The target is a nucleotidyltransferase: MNWVVTGSLGFALQGVPVEPHDIDIQTDKEGAYEIERLFSEFVIKKVTFSSTEKIRSHFGALMIDGIKVEIMGDIQKKVNDEWEPPVDINRYKRFVQIEGMKIPVLDLEL

The starting binder is a nanobody, numbered sequentially like the target: QVQLQESGGGLVQAGGSLRLSCAASGGTVYIFYMAWFRQAPGKAREFAAGIASPFSDTDYEDSVKGRFTISRDNAKNTMYLQMNSLKPEDTAVYYCAAIVEGTITRADLMKKVDYWGKGTQVTVSS

A model of the two together, with the target as the first chain:
């Protein structure tokens, strides 16, 4: 399963001075449905394709110990009226060492 | 199953400010998109501002852009609308709307609303 932490937590883990609120997980489409299946007892929103005019993904959510975890499979942004391809997570994955864990994060540099 | 409760409406002079809140309850439902609609006397209900997960992606009707700010506290399932530089034409009933999932465009937005609040009156005197 190919995934990274992103959003405010991903920024905070990489030294950006922000207060993390939720856990945001970016993955591919298959990874989003796999996370839903593996953590089915914590699901508060089943993974479905959801889109605005600017952003779309296979989007779901978990609640674990009072913390919301957002899951985004194949997240895409619209630029110049065209949907960009999903970010290549493997290319932009970095690891942050914290409390003896290696946490994959989406690199700030893209 | 989800209930939406608006608060923060009232009477304010032109140039003033109000902050609306919309609390979502119902426990286990995570909401993909929330929005404020407004309905002036004798007019159709219209979109004012919306906010989506992930990353709090915001959208504004042109007439409120730069004056209104939508935000969301996901931990509390609560959406806010900060309304600054209010004008008499902002007078309306403001409705909270929630869409659990799906594809959202301005053209289809009202048809896709899953839950509506009861509305809160905002009155801007000249």

All structures and effects on binding are computed predictions, untested by experiment.

## Mutant 1: Tyr30Ile, Gly102Thr

Following Tyr30Ile and Gly102Thr, predicted affinity decreases relative to the starting design, our first reference. In that design, Tyr30 in CDR1 lies against target Ile44, Phe59, Ala61 and Lys68 and hydrogen-bonds to Glu70. Gly102 in CDR3 makes backbone hydrogen bonds to target Ser50 and Ser51. Isoleucine lacks the ring and hydroxyl, and threonine may crowd the backbone pairing, but the mutant yields no reliable pose to check this against.

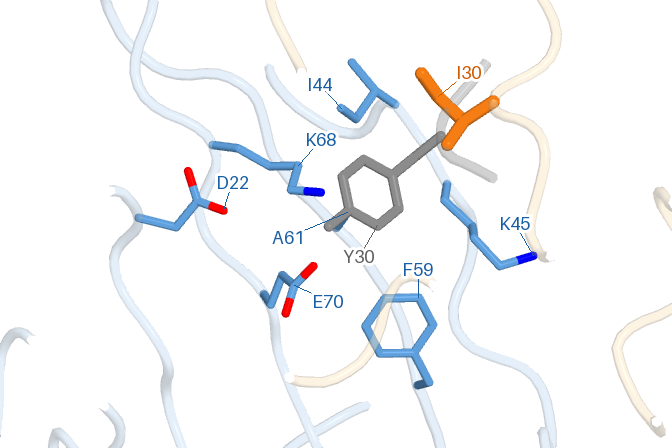
Tyr30Ile near target Ile44, Phe59 and Glu70, with the old side chain gray, the new one orange and target residues blue. The close-ups each come from a single predicted structure, whose polar contacts are dashed; some don't hold up in repeat predictions, and the text doesn't count them.

## Mutant 2: Tyr30Arg, Phe55Tyr

Grafting Tyr30Arg and Phe55Tyr onto the reference is predicted to loosen its grip greatly. Phe55 in CDR2 normally rests on target Thr6, Met72 and Ile75. Both mutations bring polarity to largely hydrophobic surfaces, and arginine would also put a positive charge near target Lys68. That explanation is tentative, since the model cannot place this mutant with confidence.

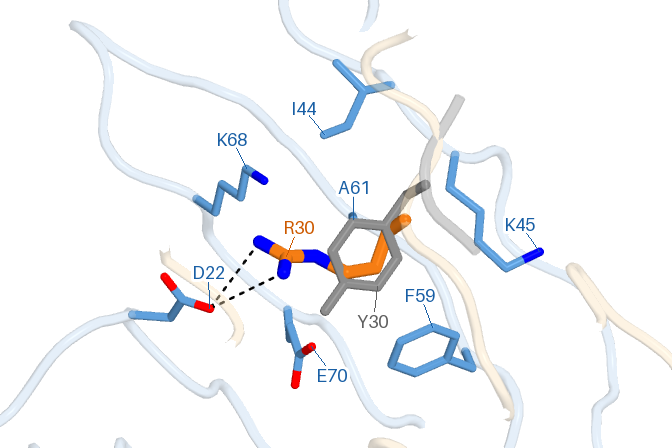
Tyr30Arg beside target Phe59, Lys68 and Glu70.

## Mutant 3: Tyr30Lys, Gly102Asn

With Tyr30Lys and Gly102Asn, the modelled interaction is strongly disfavoured. Again no dependable pose emerges. Lysine could in principle pair with target Glu70, but it offers no flat face to Phe59, while asparagine adds bulk where the binder's backbone meets target Ser51. The starting design remains the reference.

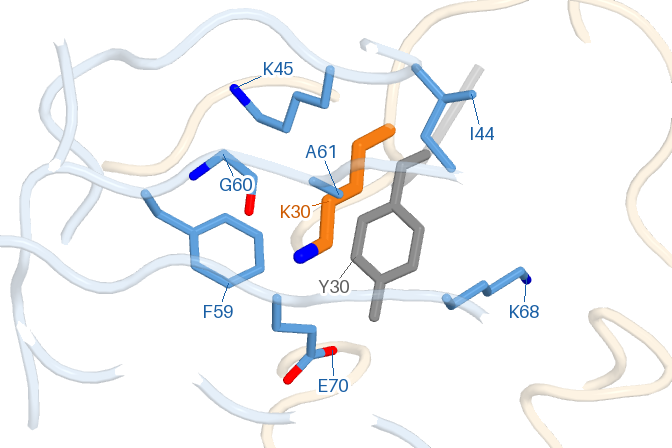
Tyr30Lys, overlaid on the earlier design's pose, near target Phe59, Lys68 and Glu70.

## Mutant 4: Pro54Ile, Glu101Asp

Owing to Pro54Ile and Glu101Asp, the predicted complex strengthens. In CDR2, Ile54 keeps proline's contacts with target Phe59 and Met72 and also reaches Ile55, plausibly filling this hydrophobic patch better. In CDR3, the shorter Asp101 retains the salt bridge to target Lys45 and the hydrogen bond to Thr48, and adds one to Ser50. Either gain could outweigh the loss of binder Tyr30's backbone bond to target Ile44. Both mutations carry forward as the new reference.

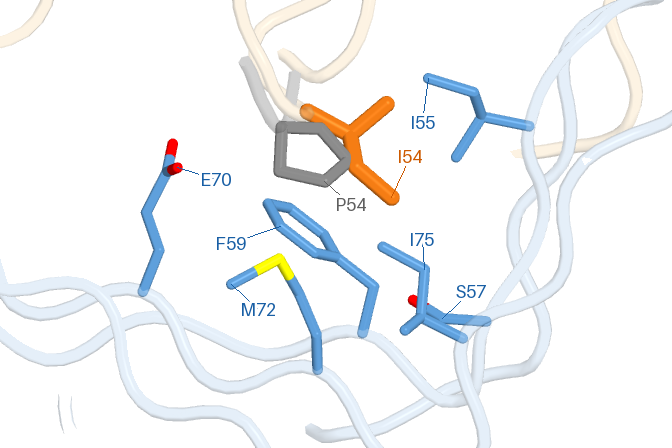
Pro54Ile among target Ile55, Phe59 and Met72.

## Mutant 5: Tyr30Phe, Thr58Asn

After Tyr30Phe and Thr58Asn, computed affinity falls below that of the reference. Phe30 covers much the same surface as tyrosine but cannot hydrogen-bond to target Glu70, which now bonds to the binder's framework Asn74. In CDR2, Asn58 preserves threonine's backbone bond to target Lys54. The missing hydroxyl at position 30 is a reasonable suspect, though the pair does not isolate it.

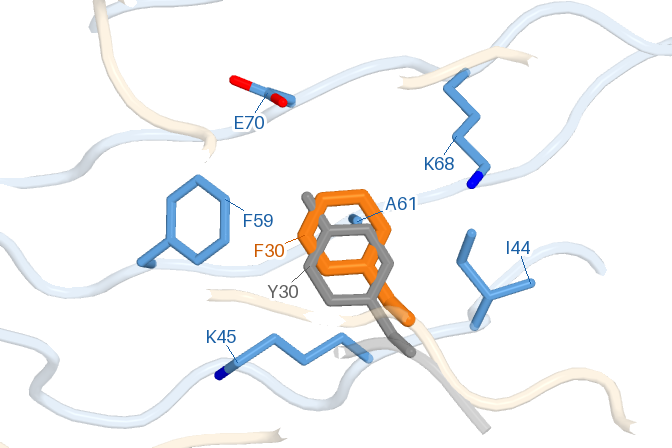
Tyr30Phe against target Ile44, Phe59 and Glu70.

## Mutant 6: Asp101Gln, Arg106Tyr

Putting Asp101Gln and Arg106Tyr into the reference gives a much looser predicted grip. Neutral Gln101 only grazes target Lys45 and Thr48, giving up aspartate's salt bridge and hydrogen bonds. Tyr106 in CDR3 keeps arginine's backbone bond to target Glu53. The visible damage is thus at position 101, suggesting that a carboxylate matters there, although removing a positive charge near Glu53 may also contribute.

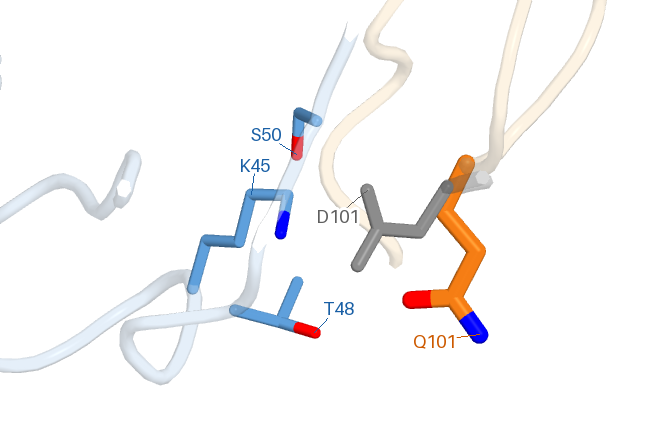
Asp101Gln beside target Lys45, Thr48 and Ser50.

## Mutant 7: Tyr30Leu, Ile54Phe

In the Tyr30Leu, Ile54Phe mutant, interaction is predicted to be disfavoured. Leu30 still meets target Phe59, Ala61 and Lys68, but loses Ile44, Lys45 and the hydrogen bond to Glu70. The larger Phe54 spreads onto target Arg56 and Ser57, while its neighbour, binder Phe55, comes off target Met72. Added bulk may therefore rearrange the packing without making up for the lost tyrosine.

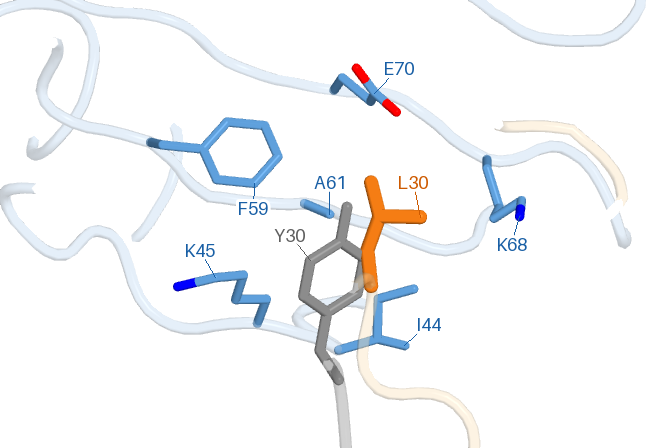
Tyr30Leu near target Phe59, Ala61 and Lys68.

## Mutant 8: Phe32Ser, Asp57Tyr

As a result of Phe32Ser and Asp57Tyr, the modelled complex weakens sharply. In the reference, Phe32 in CDR1 covers target Ser50, Ser51, Thr52 and Phe59, while Asp57 in CDR2 hydrogen-bonds to target Thr52 and forms a salt bridge with Lys54. Serine is probably too small to replace the ring, and tyrosine lacks the charge. The mutant's pose is too uncertain to interpret.

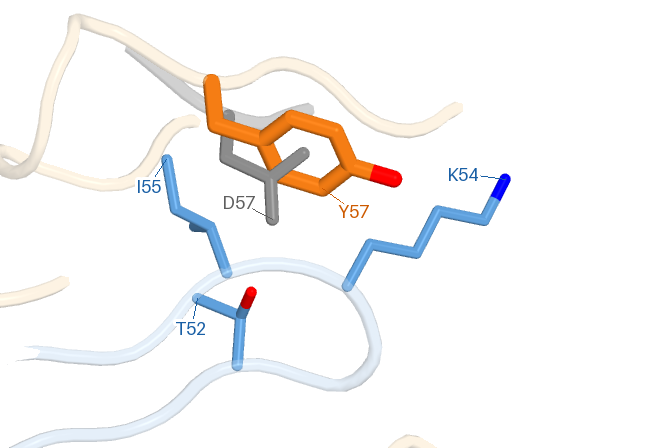
Asp57Tyr near target Thr52, Lys54 and Ile55.

## Mutant 9: Val100Leu, Ile104Leu

Following Val100Leu and Ile104Leu, both in CDR3, predicted affinity increases. Leu100 just brushes target Lys45, where valine had no consistent contact. Leu104 gives up isoleucine's packing on target Thr52 but keeps the backbone pairing with Ser51 and extends it to Glu53. Moving the side-chain branch away from the backbone may help the loop settle, though these small changes explain the gain only partly. This mutant becomes the reference.

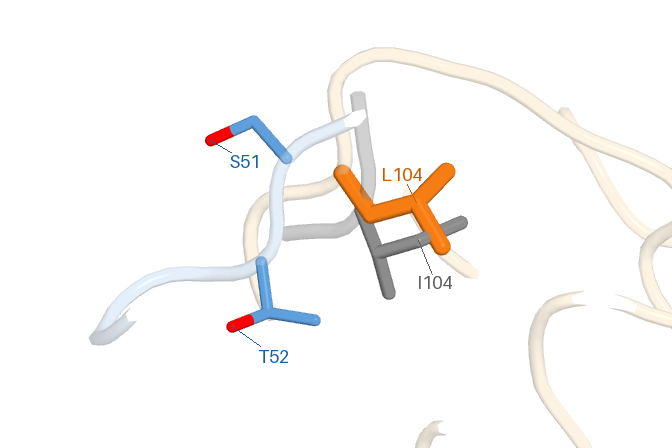
Ile104Leu beside target Ser51 and Thr52.

## Mutant 10: Phe55Leu, Asp108Asn

Adding Phe55Leu and Asp108Asn to the reference improves its predicted grip. Leu55 stays on target Ile55, Met72 and Ile75 and trades Thr6 for Asp24, so a smaller aliphatic side chain appears sufficient here. Position 108 in CDR3 has no lasting target contact before or after, and any effect of removing its charge would presumably be indirect. Both mutations join the reference.

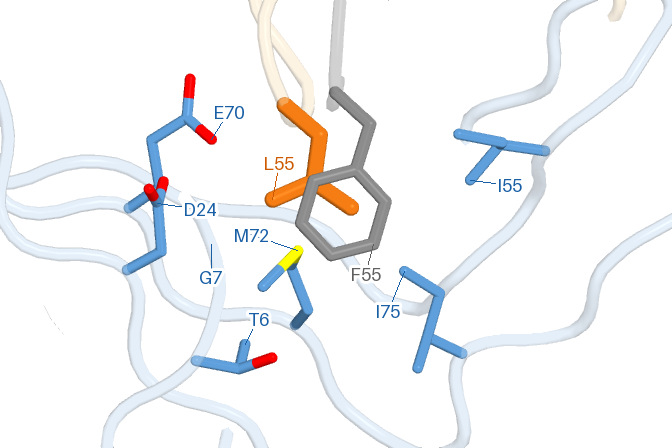
Phe55Leu among target Asp24, Ile55, Met72 and Ile75.

## Mutant 11: Ile54Val, Arg106Asn

With Ile54Val and Arg106Asn, the computed interaction is heavily disfavoured. The binder shifts, and neither new residue holds a stable contact. Gone are Ile54's packing on target Ile55, Phe59, Met72 and Ile75 and Arg106's backbone bond to target Glu53. Binder Leu55 and Asp57 lose contacts too. Valine may be too short for the patch, but the shift could equally start at position 106.

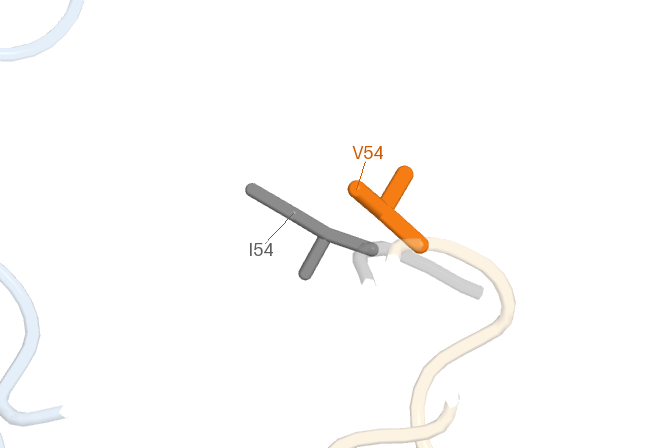
Ile54Val, with the old binder overlaid on the new pose and no target residue near enough to draw.

## Mutant 12: Leu104Glu, Thr105Ser

Owing to Leu104Glu and Thr105Ser, the predicted complex weakens. Glu104 loses the backbone pairing with target Ser51, and binder Phe32, Gly102 and Thr103 lose their hold on that serine as well. Ser105, like the threonine before it, hardly touches target Glu53. A new negative charge near Glu53 may be pushing this stretch of CDR3 away.

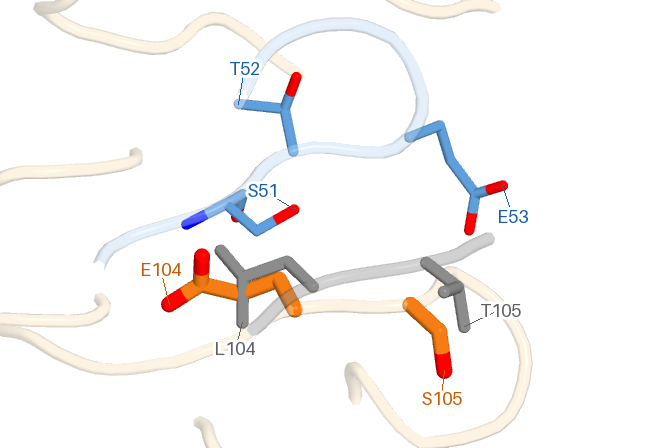
Leu104Glu and Thr105Ser alongside target Ser51, Thr52 and Glu53.

## Mutant 13: Tyr30Glu, Ile54Ala

After Tyr30Glu and Ile54Ala, predicted affinity drops steeply. Glu30 gains a salt bridge to target Lys68, but loses Ile44 and sits close to the like-charged Glu70. Ala54 leaves target Phe59 and only skims the remaining hydrophobic patch. Binder Asp57 and Asp101 also lose their hydrogen bonds to the target. The new salt bridge apparently cannot offset the repulsion and reduced packing.

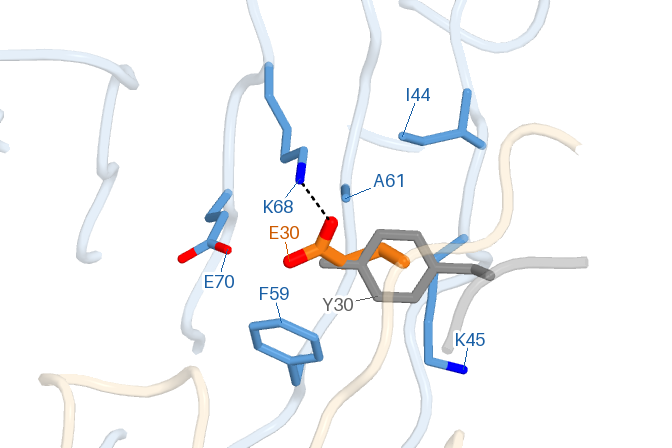
Tyr30Glu near target Lys68 and Glu70.

## Mutant 14: Asp57Glu, Arg106Lys

Grafting Asp57Glu and Arg106Lys onto the reference leaves its predicted grip about the same. Glu57 loses the hydrogen bond to target Thr52 but retains the salt bridge to Lys54 and the packing on Ile55. Lys106 keeps the backbone bond to target Glu53. Both swaps conserve charge, which may explain the tolerance. Neither is carried forward.

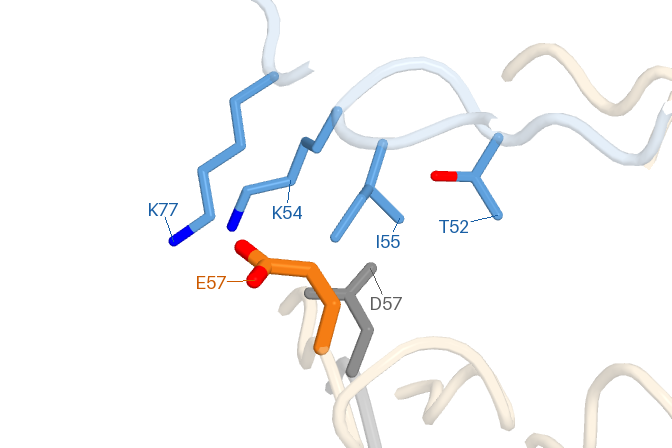
Asp57Glu beside target Thr52, Lys54 and Ile55.

## Mutant 15: Ile54Met, Thr103Gly

With Ile54Met and Thr103Gly, the modelled interaction is essentially unaffected. Met54 still covers target Ile55, Phe59 and Met72, exchanging Ile75 for Arg56, so a flexible hydrophobe of similar size seems acceptable. Gly103 in CDR3 gives up most of threonine's contact with target Ser51, while binder Ser53 gains hydrogen bonds to target Lys68 and Glu70. Gains and losses may cancel, and the reference stands.

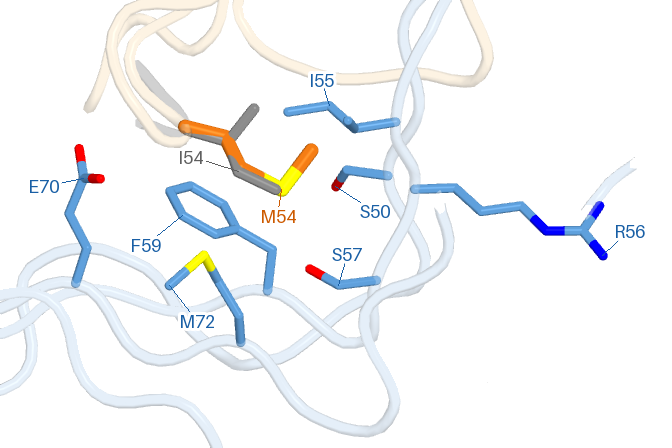
Ile54Met among target Ile55, Arg56, Phe59 and Met72.

## Mutant 16: Phe32Ser, Thr105Gly

As a result of Phe32Ser and Thr105Gly, the predicted complex weakens greatly. Ser32 abandons the ring's whole footprint and merely brushes target Lys45. Binder Tyr33 comes off target Thr52, and Asp101 loses its hydrogen bonds to target Thr48 and Ser50. Position 105 stays in marginal contact with target Glu53. With mutant 8, this points to the Phe32 ring as a support for its neighbours, although glycine could also loosen CDR3.

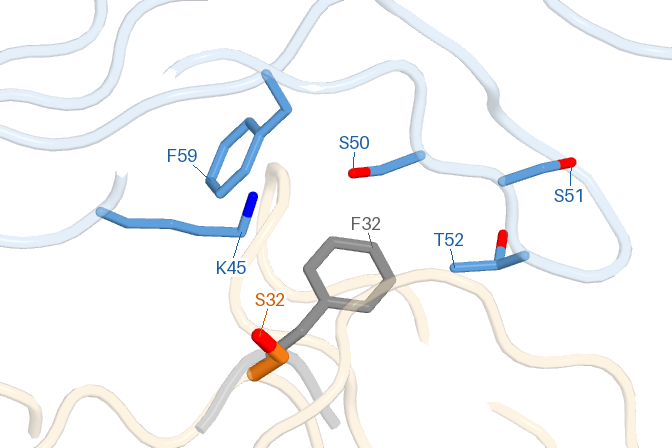
Phe32Ser near target Lys45, Ser50, Ser51, Thr52 and Phe59.

## What the predictions favour

The best design is mutant 10, carrying Pro54Ile, Phe55Leu, Val100Leu, Glu101Asp, Ile104Leu and Asp108Asn. It has a confidently modelled interface and is predicted to bind far better than the starting nanobody.

Its sequence is: QVQLQESGGGLVQAGGSLRLSCAASGGTVYIFYMAWFRQAPGKAREFAAGIASILSDTDYEDSVKGRFTISRDNAKNTMYLQMNSLKPEDTAVYYCAAILDGTLTRANLMKKVDYWGKGTQVTVSS

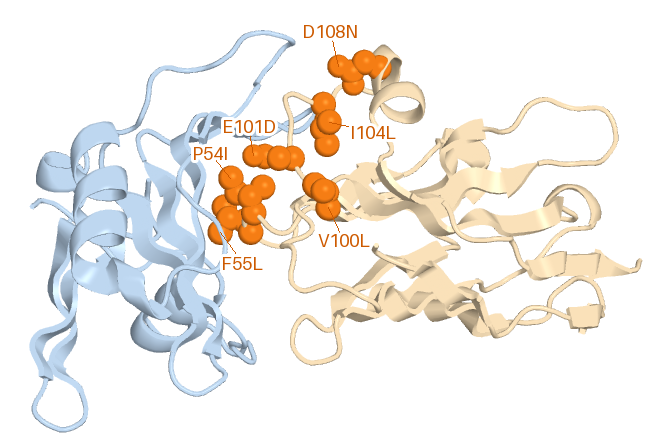
The final complex, with the target pale blue, the binder pale orange and side chains that differ from the start as orange spheres.

Since the mutations come in pairs, individual preferences are inferences. The predictions favour aromatic rings at binder Tyr30 and Phe32, both resting on target Phe59. Every mutant replacing either fares worse. Tyr30's hydrogen bond to target Glu70 is absent from the final model, so its packing looks the more consistent contribution. Around target Ile55, Met72 and Ile75, the models prefer medium-sized hydrophobes: isoleucine or methionine at binder position 54, and leucine at 55.

Acidic side chains suit binder positions 57 and 101, opposite target Lys54 and Lys45, with aspartate also supplying hydrogen bonds. CDR3 does best with Gly102 and Leu104 pairing their backbones with target Ser51, and with arginine or lysine at 106 near target Glu53. The changes to avoid are charge at binder positions 30 and 104, smaller side chains at 32 and 54, added bulk at 102, and loss of charge at 57, 101 or 106.